Side-chain changes in a minibinder against an Rrf2 family regulator

The binder covers a largely hydrophobic surface on an Rrf2 family transcriptional regulator from an unclassified Spirochaetota, formed mainly by helices near the two ends of the target chain and a loop between them.

Target sequence, possibly one domain of the protein: MKMPTKLRYGLRFMANIAEYYGRNELISISHIAEEEQISNKYLEQIISSFVKAGFIKGNRGKGGGYKLIKDPKKISIYDISSALGEDMTFVPCVRGVKNCYRKAKKRCAVGDFWHEMSDQVVDLMKNRSLNDLLVKN

Starting binder, 71 residues: GRFPFRFPPGSRLGRRLNRATRAAVNDSDFDAAARLARELSDDEQSPFATALQTILLALGRDPDPVERLRN

Here is the predicted structure of the unmutated complex.
């Protein structure tokens, strides 16, 4: 199954912790894991990526937790995807790795389509922020 | 909308993809995109299904709202 699982769970985690932005409190891994139905082990991998990206900070261990330290209006969906190491290449030829004749003089129409699709998805993701995912009234 | 996706319209799949993405992006109507993503995933994971799922996630929609709560 090639569902974008990292992005799916990463967005659920980030949207959850963003609800507490500015509250000066740490949110435990266990709390978010239970509320969002994500395994603690998987959530720890996601958290490591977001700490490295500078979105959250905190500590593990007894009484530990994390908080969002970057304004959710300034974190795009693309930024979250990038922090998780996801690329938006849906077929190998978009990466430039050849398994078709794209490198011939005449470009492959299928490859050109997927380049355009990738660009449009990336543009969509860059124009949506974490703040846009937060539940309102 | 601002980011219309354009699949080759000469095929039935292409026309369905264009309608589903336009509805999701322009009208916030996600049902066709979610249904099509599920249909495309039944054989094997296709890049079209992955693309639709990514679009839905970026728009704040879980592409598979039915999950282990039903177990």
């Amino acid at each position: 199954m090639k569902m974008p699982t990292k992005l799916r769970y990463g967005l659920r985690f980030m949207a959850n912790i963003a609800e507490y932005y500015g509250r000066n409190e740490l949110i435990s891994i266990s709390h978010i894991a239970e509320e969002e139905q994500i395994s603690n082990k998987y959530l720890e991998q996601i958290i490591s990526s977001f700490v490295k990206a500078g979105f959250i900070k905190g500590n593990r261990g007894k009484g530990g937790g994390y908080k969002l330290i970057k304004d959710p209006k300034k974190i795009s969906i693309y930024d979250i995807s990038s922090a998780l190491g996801e690329d938006m290449t849906f077929v190998p030829c978009v990466r430039g790795v050849k398994n078709c004749y794209r490198k011939a003089k005449k470009r492959c129409a299928v490859g050109d389509f997927w380049h355009e699709m990738s660009d449009q998805v990336v543009d969509l993701m860059k124009n949506r922020s974490l703040n846009d995912l937060l539940v309102k009234n | 909308g601002r980011f219309p996706f354009r699949f080759p319209p000469g095929s039935r799949l292409g026309r369905r993809l264009n309608r589903a993405t336009r509805a999701a992006v322009n009208d916030s109507d996600f049902d066709a995109a979610a249904r099509l993503a599920r249909e495309l995933s039944d054989d094997e994971q296709s890049p079209f299904a992955t693309a639709l799922q990514t679009i839905l996630l970026a728009l704040g929609r879980d592409p598979d709202p039915v999950e282990r709560l039903r177990n």

The binder's third helix runs from target Phe90 and Trp114 toward target Leu124 and Arg128, while its N-terminal loop lies over target Phe113, Met117 and Gln120. Nothing here is measured; all structures and binding outcomes are computed. Each step modifies the current lead, initially the starting binder, and is compared with it.

Step 1. Changing Gln53 to Glu and Pro63 to Ala gives a binder predicted to bind far more tightly, and it becomes the current lead. Both old residues touched target Met3. Glu53, in the third helix, now meets target Pro4 and forms a salt bridge with target Arg8, while Ala63, in the fourth, has no lasting contact. The binder repositions, and its Glu67 replaces Asp62 as another partner of that arginine. Charge pairing plausibly helps, though the two changes cannot be separated.

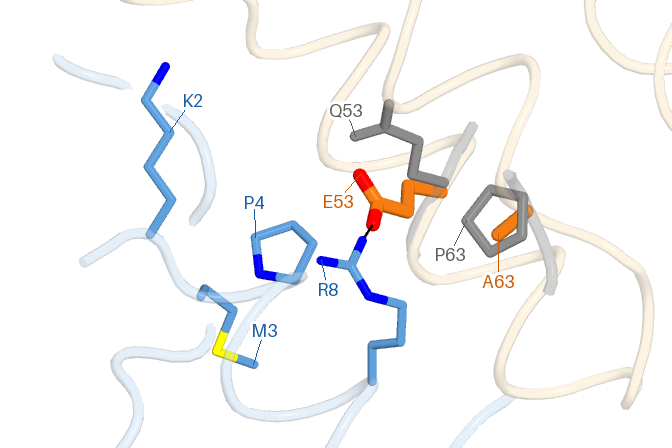
Gln53 to Glu and Pro63 to Ala near target Met3, Pro4 and Arg8, with old side chains gray, new ones orange and target residues blue. In every panel, a dashed line is a polar contact in that particular model; the discussion ignores those that don't recur across predictions.

Step 2. With Ala58 to Val, the design is predicted to bind much worse. This third-helix residue keeps its backbone hydrogen bond to target Arg128 and extends from target Leu124 to Ile77 and Met125. But the binder moves, losing the Glu53 salt bridge and Thr54's contacts with target Val121 and Met125. The branched side chain probably props the helix out of place, so Ala58 stays.

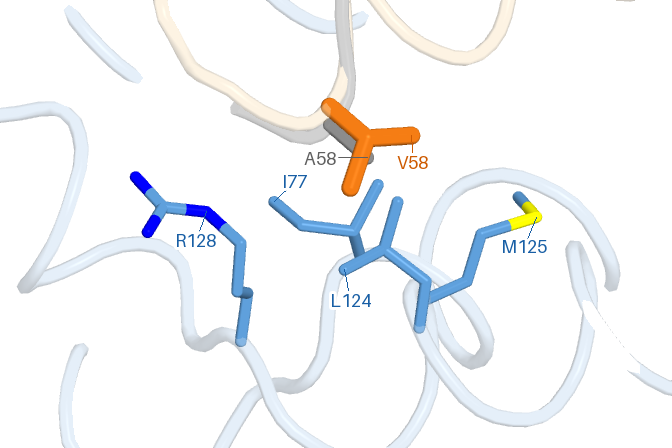
Ala58 to Val among target Ile77, Leu124, Met125 and Arg128.

Step 3. Pro47 to Leu is predicted to bind better and is carried forward. Near the start of the third helix, proline touched target Phe90 and Trp114; leucine touches Val91 and Trp114. Binder Glu44 also reaches that tryptophan, and binder Phe48 reaches target Met117. Leucine offers more hydrophobic surface and restores a backbone NH, either of which could help seat the helix.

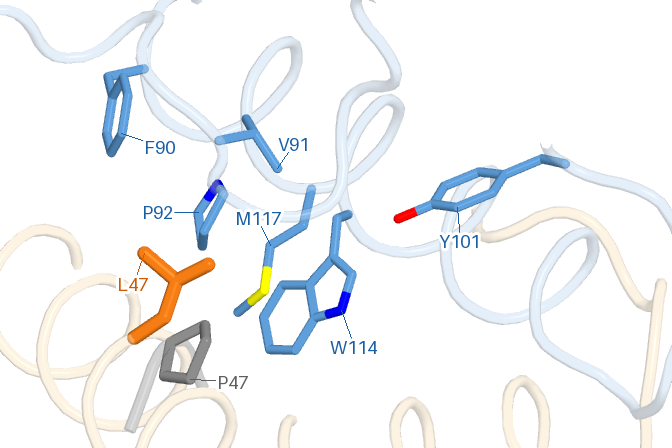
Pro47 to Leu beside target Phe90, Val91 and Trp114.

Step 4. Together, Ser11 to Asp and Asp64 to Pro yield a design predicted to bind more weakly, and neither is kept. Loop residue 11 lets go of target Ala109. In the fourth helix, Asp64's salt bridge to target Arg8 gives way to a glancing proline contact, and binder Leu59 loses its backbone hydrogen bond to target Arg128. The missing charge pair is one plausible cost.

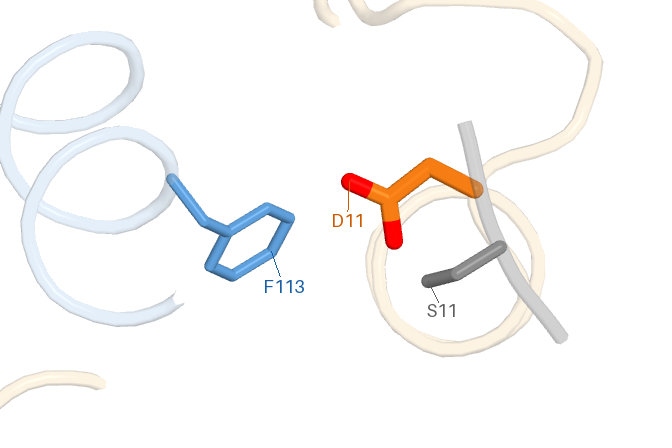
Ser11 to Asp near target Phe113, with the old binder overlaid on the new pose.

Step 5. The variant with Ala58 to Glu and Ala63 to Asp is predicted to bind far worse and is dropped. Glu58 forms a salt bridge with target Arg128, and Asp63 a backbone hydrogen bond with target Arg8. However, alanine's contacts with target Ile77 and Leu124 disappear, and the displaced binder loses its hold on target Trp114 through Phe48. The polar gains apparently cannot repay the lost hydrophobic fit.

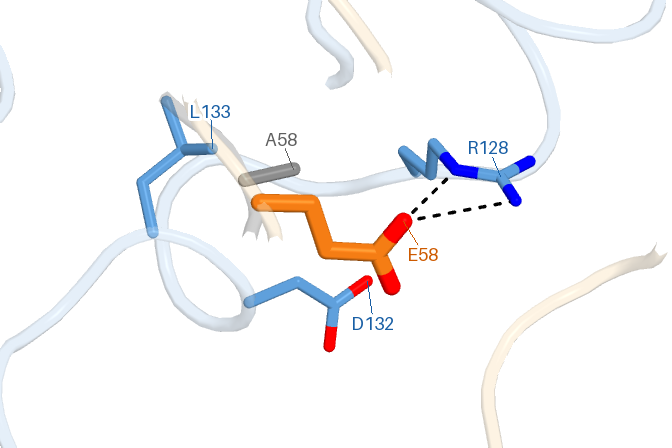
Ala58 to Glu near target Arg128 and Leu133, with the old binder superposed on the new pose.

Step 6. Gly14 to Phe, combined with Ala63 to Asp, is predicted to bind worse, so the current lead stands. In the first helix, glycine only grazed target Phe113; the new ring meets Asp112, Phe113 and Glu116. Asp63 again makes a backbone hydrogen bond with target Arg8, but binder Leu40 leaves target Trp114. A ring beside two carboxylates may be a poor match, though either change could be responsible.

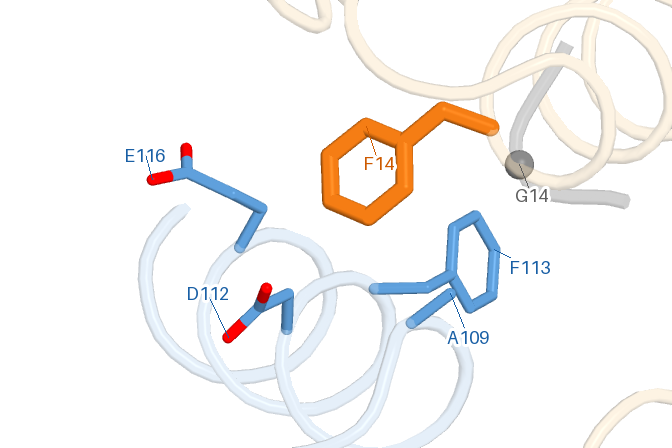
Gly14 to Phe beside target Asp112, Phe113 and Glu116.

Step 7. After Leu17 to Trp, the binder is predicted to bind about as well as before, and the current lead keeps leucine. This first-helix position still touches target Phe113 and adds Met117, while binder Phe48 loses that methionine and binder Leu40 loses target Trp114. The indole seems to redistribute contacts without improving the fit.

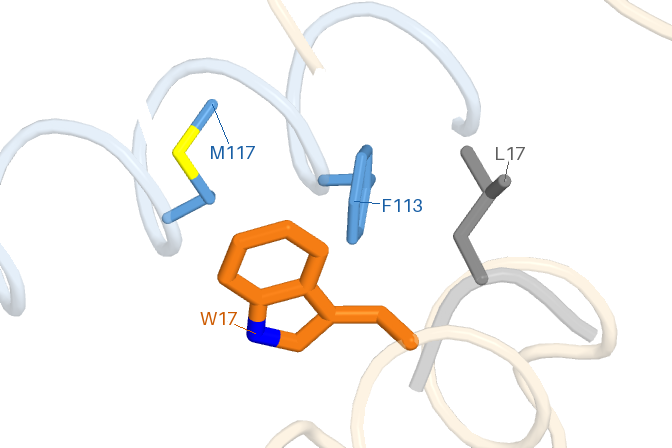
Leu17 to Trp against target Phe113 and Met117.

Step 8. Glu44 to Pro with Leu47 to Pro is predicted to bind much more weakly and is set aside. Position 44 loses target Trp114, although Pro47 touches target Phe90, Val91 and Trp114. The binder shifts, and its Leu13, Leu17 and Leu40 all lose contacts. This undoes step 3, and closely spaced prolines may also distort the start of the third helix.

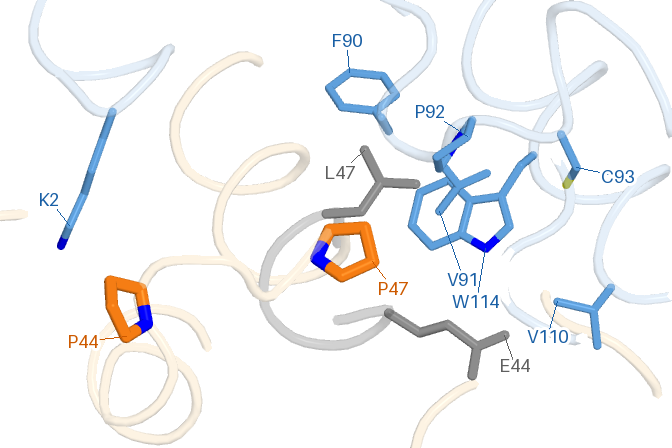
Glu44 to Pro and Leu47 to Pro near target Phe90, Val91 and Trp114.

Step 9. With Phe7 to Tyr and Phe48 to Arg, the design is predicted to bind far worse and is discarded. Loop residue Phe7 lay against target Phe113, Glu116 and Met117, and third-helix Phe48 against Phe113, Trp114 and Met117. The variant cannot be placed reliably, so its contacts are unknown. Burying a charge on this hydrophobic patch is the likelier problem, but the added hydroxyl may contribute.

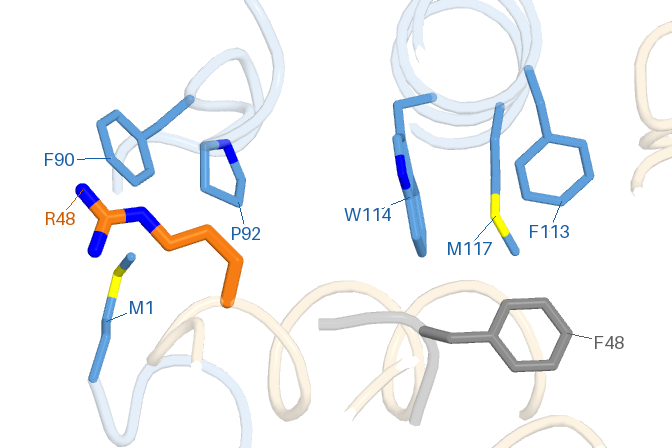
Phe48 to Arg near target Phe113, Trp114 and Met117, with the variant overlaid on the earlier pose.

Step 10. Leu17 to Val and Ile55 to Val produce a design predicted to bind more tightly, which becomes the current lead. Val17 keeps target Phe113, while third-helix Val55 keeps target Leu124 and gives up Val121. Binder Leu13 moves from target Val110 to Phe113, and binder Leu59 trades its backbone hydrogen bond to target Arg128 for packing against it. Smaller side chains may let the helices settle, but the contacts do not clearly explain the gain.

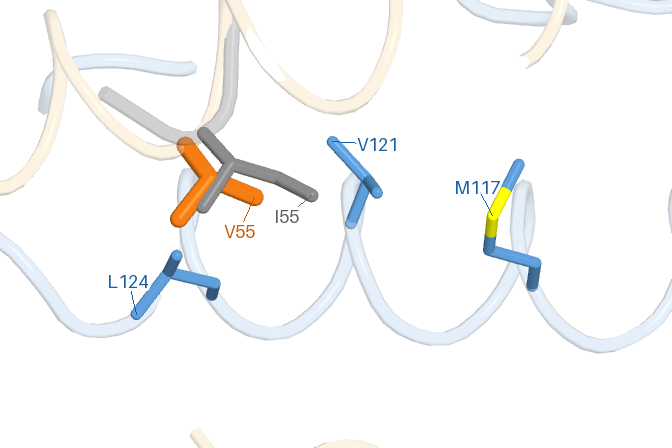
Ile55 to Val beside target Val121 and Leu124.

Step 11. The pair Ser11 to Thr and Ala58 to Gly is predicted to bind much worse and is not retained. Position 11 loses only a faint contact with target Phe113. Gly58 keeps the backbone hydrogen bond but leaves target Ile77 and Leu124, and as the binder moves, its Leu57 loses target Leu7. Removing the methyl group probably leaves a gap and loosens the helix.

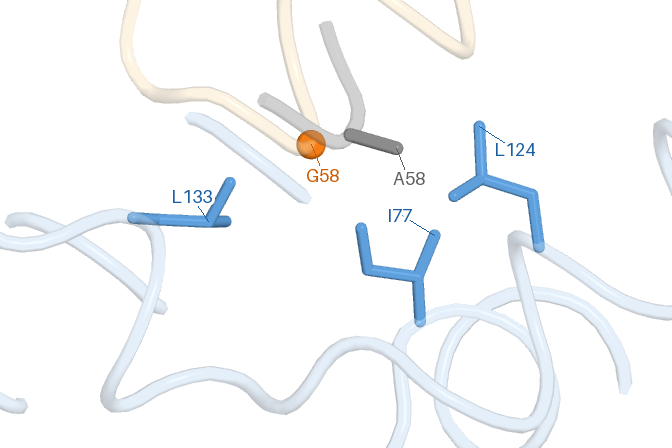
Ala58 to Gly near target Ile77, Leu124 and Leu133.

Step 12. Changing Thr54 to Gln and Leu57 to Ala gives a variant predicted to bind far more weakly, leaving the current lead in place. Both sit in the third helix. Gln54 keeps target Met125 and exchanges Val121 for Leu7 and Met88, while Ala57 keeps target Leu7 but loses Arg8. An amide among nonpolar residues and the loss of leucine's bulk could each be costly.

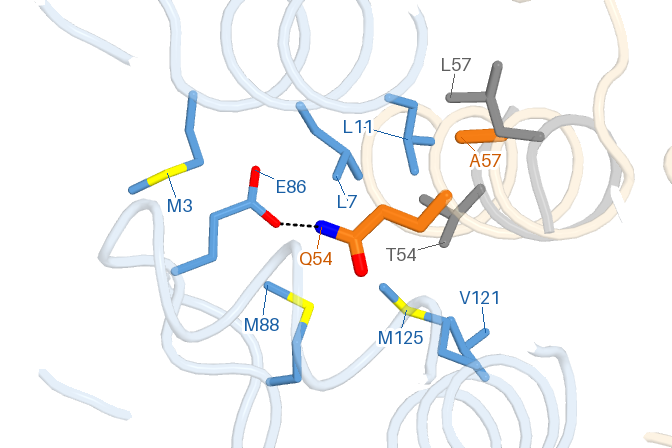
Thr54 to Gln and Leu57 to Ala near target Leu7, Met88, Val121 and Met125.

Step 13. Leu47 to Tyr with Leu57 to Arg is predicted to bind far worse, and both leucines stay. Leu47 fitted against target Phe90, Val91 and Trp114, and Leu57 against target Leu7 and Arg8. No dependable binding position emerges for the variant. Tyrosine may crowd its site, and arginine would bring positive charge next to target Arg8.

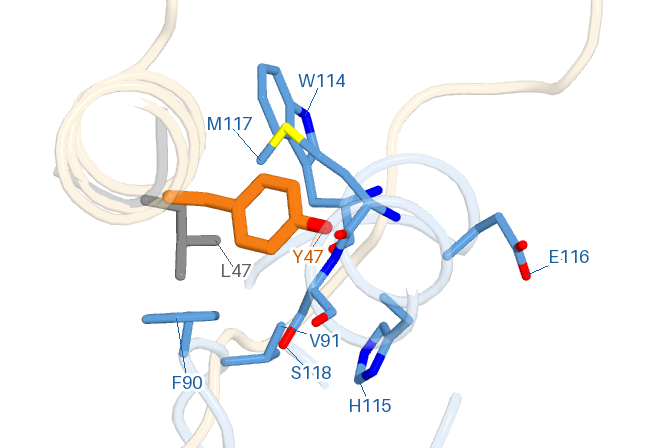
Leu47 to Tyr near target Phe90, Val91 and Trp114, with the variant superposed on the earlier pose.

Step 14. With Phe5 to His and Leu40 to Ile, the binder is predicted to bind much more weakly, and neither change survives. Both are loop residues: Phe5 covered target Met117, Gln120 and Val121, and Leu40 touched target Trp114. The variant's placement is uncertain. Histidine's polarity is the larger chemical departure, although this pair cannot assign the cause.

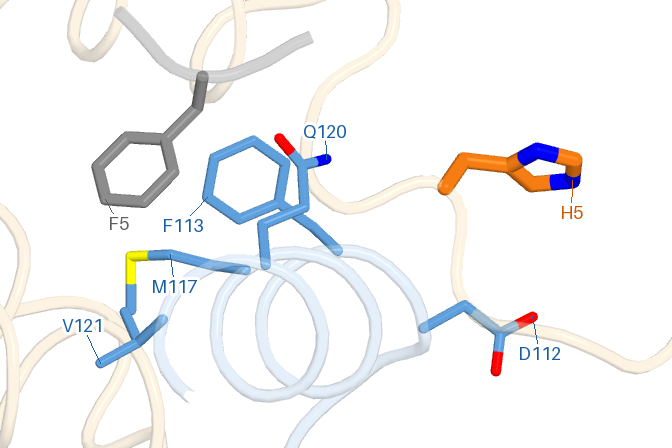
Phe5 to His near target Met117, Gln120 and Val121, with the variant overlaid on the earlier pose.

Step 15. Thr54 to Ile together with Val55 to Ile is predicted to bind worse and goes no further. Ile54 adds target Met3, Met88 and Phe90 to threonine's Val121 and Met125, and Ile55 regains target Val121. Meanwhile binder Thr50 loses target Phe90 and binder Phe5 loses target Met117. Extra bulk in mid-helix seems to come at the expense of other contacts.

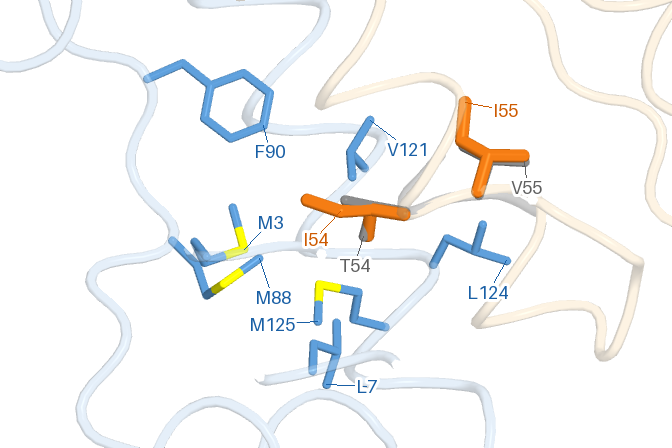
Thr54 to Ile and Val55 to Ile among target Met88, Phe90, Val121, Leu124 and Met125.

Step 16. On its own, Phe5 to His is predicted to bind far worse, so phenylalanine remains. Again the binder has no reliable placement, which shows that this change suffices for a loss like that in step 14. The smaller, polar imidazole is presumably a poor cover for target Met117 and Val121.

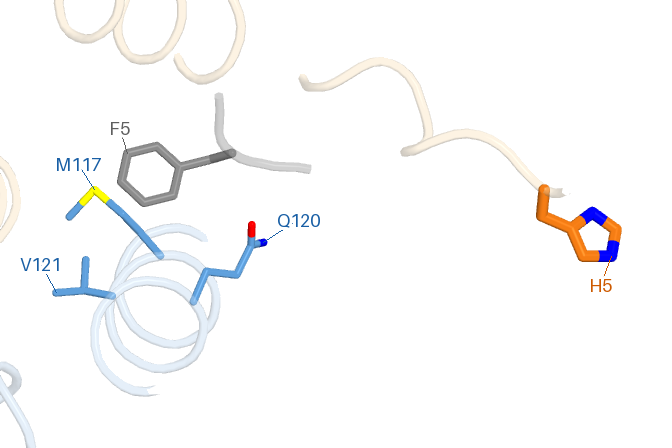
Phe5 to His beside target Met117, Gln120 and Val121, with the variant laid over the earlier pose.

Step 17. A design carrying Ser11 to Gly and Ala58 to Ile is predicted to bind much worse and is dropped. Gly11 loses serine's slight contact with target Phe113. Ile58 keeps target Leu124 and the backbone hydrogen bond, but swaps Ile77 for Met125 and the side of Arg128. Binder Phe5 slides off target Met117 and Val121, and binder Arg6 loses its backbone hydrogen bond to target Gln120. As with valine, position 58 looks overfilled, though the loop glycine may also matter.

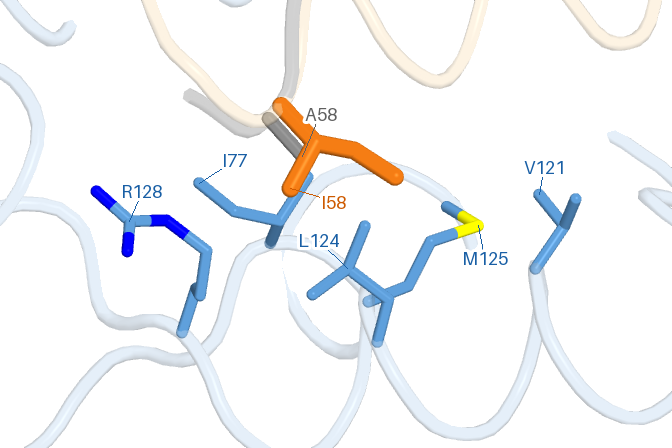
Ala58 to Ile among target Ile77, Leu124, Met125 and Arg128.

Step 18. Leu40 to Phe and Val55 to Ile leave the binder predicted to bind more weakly, so the current lead is unchanged. Phe40 fails to hold leucine's contact with target Trp114, while Ile55 adds target Val121 to Leu124. Both returns to isoleucine fare worse, which hints that valine suits position 55, but each comes with another change.

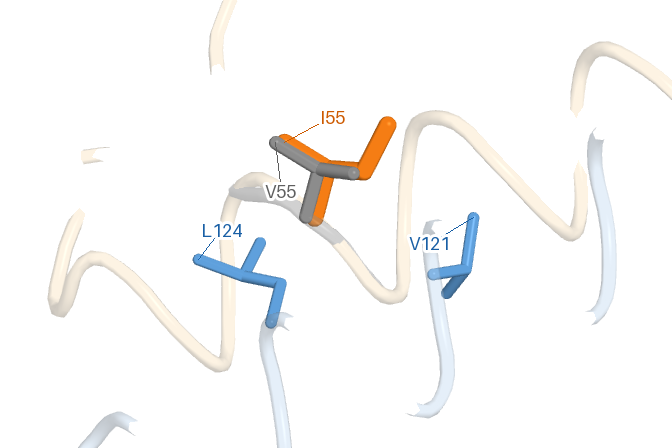
Val55 to Ile beside target Val121 and Leu124.

The best design overall comes from step 10. It carries Leu17 to Val, Pro47 to Leu, Gln53 to Glu, Ile55 to Val and Pro63 to Ala, and is predicted to bind far more tightly than the starting binder, with a confidently modelled interface.

Final sequence: GRFPFRFPPGSRLGRRVNRATRAAVNDSDFDAAARLARELSDDEQSLFATALETVLLALGRDADPVERLRN

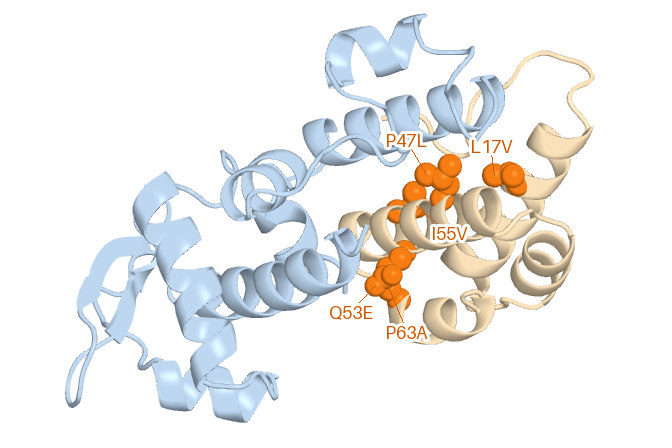
The final complex, with the target pale blue, the binder pale orange and side chains that differ from the start as orange spheres.

The predictions favor a closely fitted hydrophobic face with acidic residues at its edge. Binder Phe5 and Phe7 cover the target helix from Phe113 to Val121, and binder Leu40, Leu47 and Phe48 gather around target Trp114. Binder Leu57 suits target Leu7 and Arg8, while binder Glu53 and Asp64 pair with target Arg8 and Arg12, respectively. Toward target Val121, Leu124 and Met125, modest side chains do best: Thr54, Val55 and especially Ala58, where every replacement tried, larger or smaller, is in a design predicted to bind far worse. Single changes support Phe5, Leu47 and Ala58 directly; the other preferences rest on pairs and contacts.

The predictions argue against polar or charged replacements on the hydrophobic face, proline early in the third helix, and extra bulk at positions 54, 55 and 58. On this surface, a side chain that touches more of the target often does so at the cost of contacts elsewhere.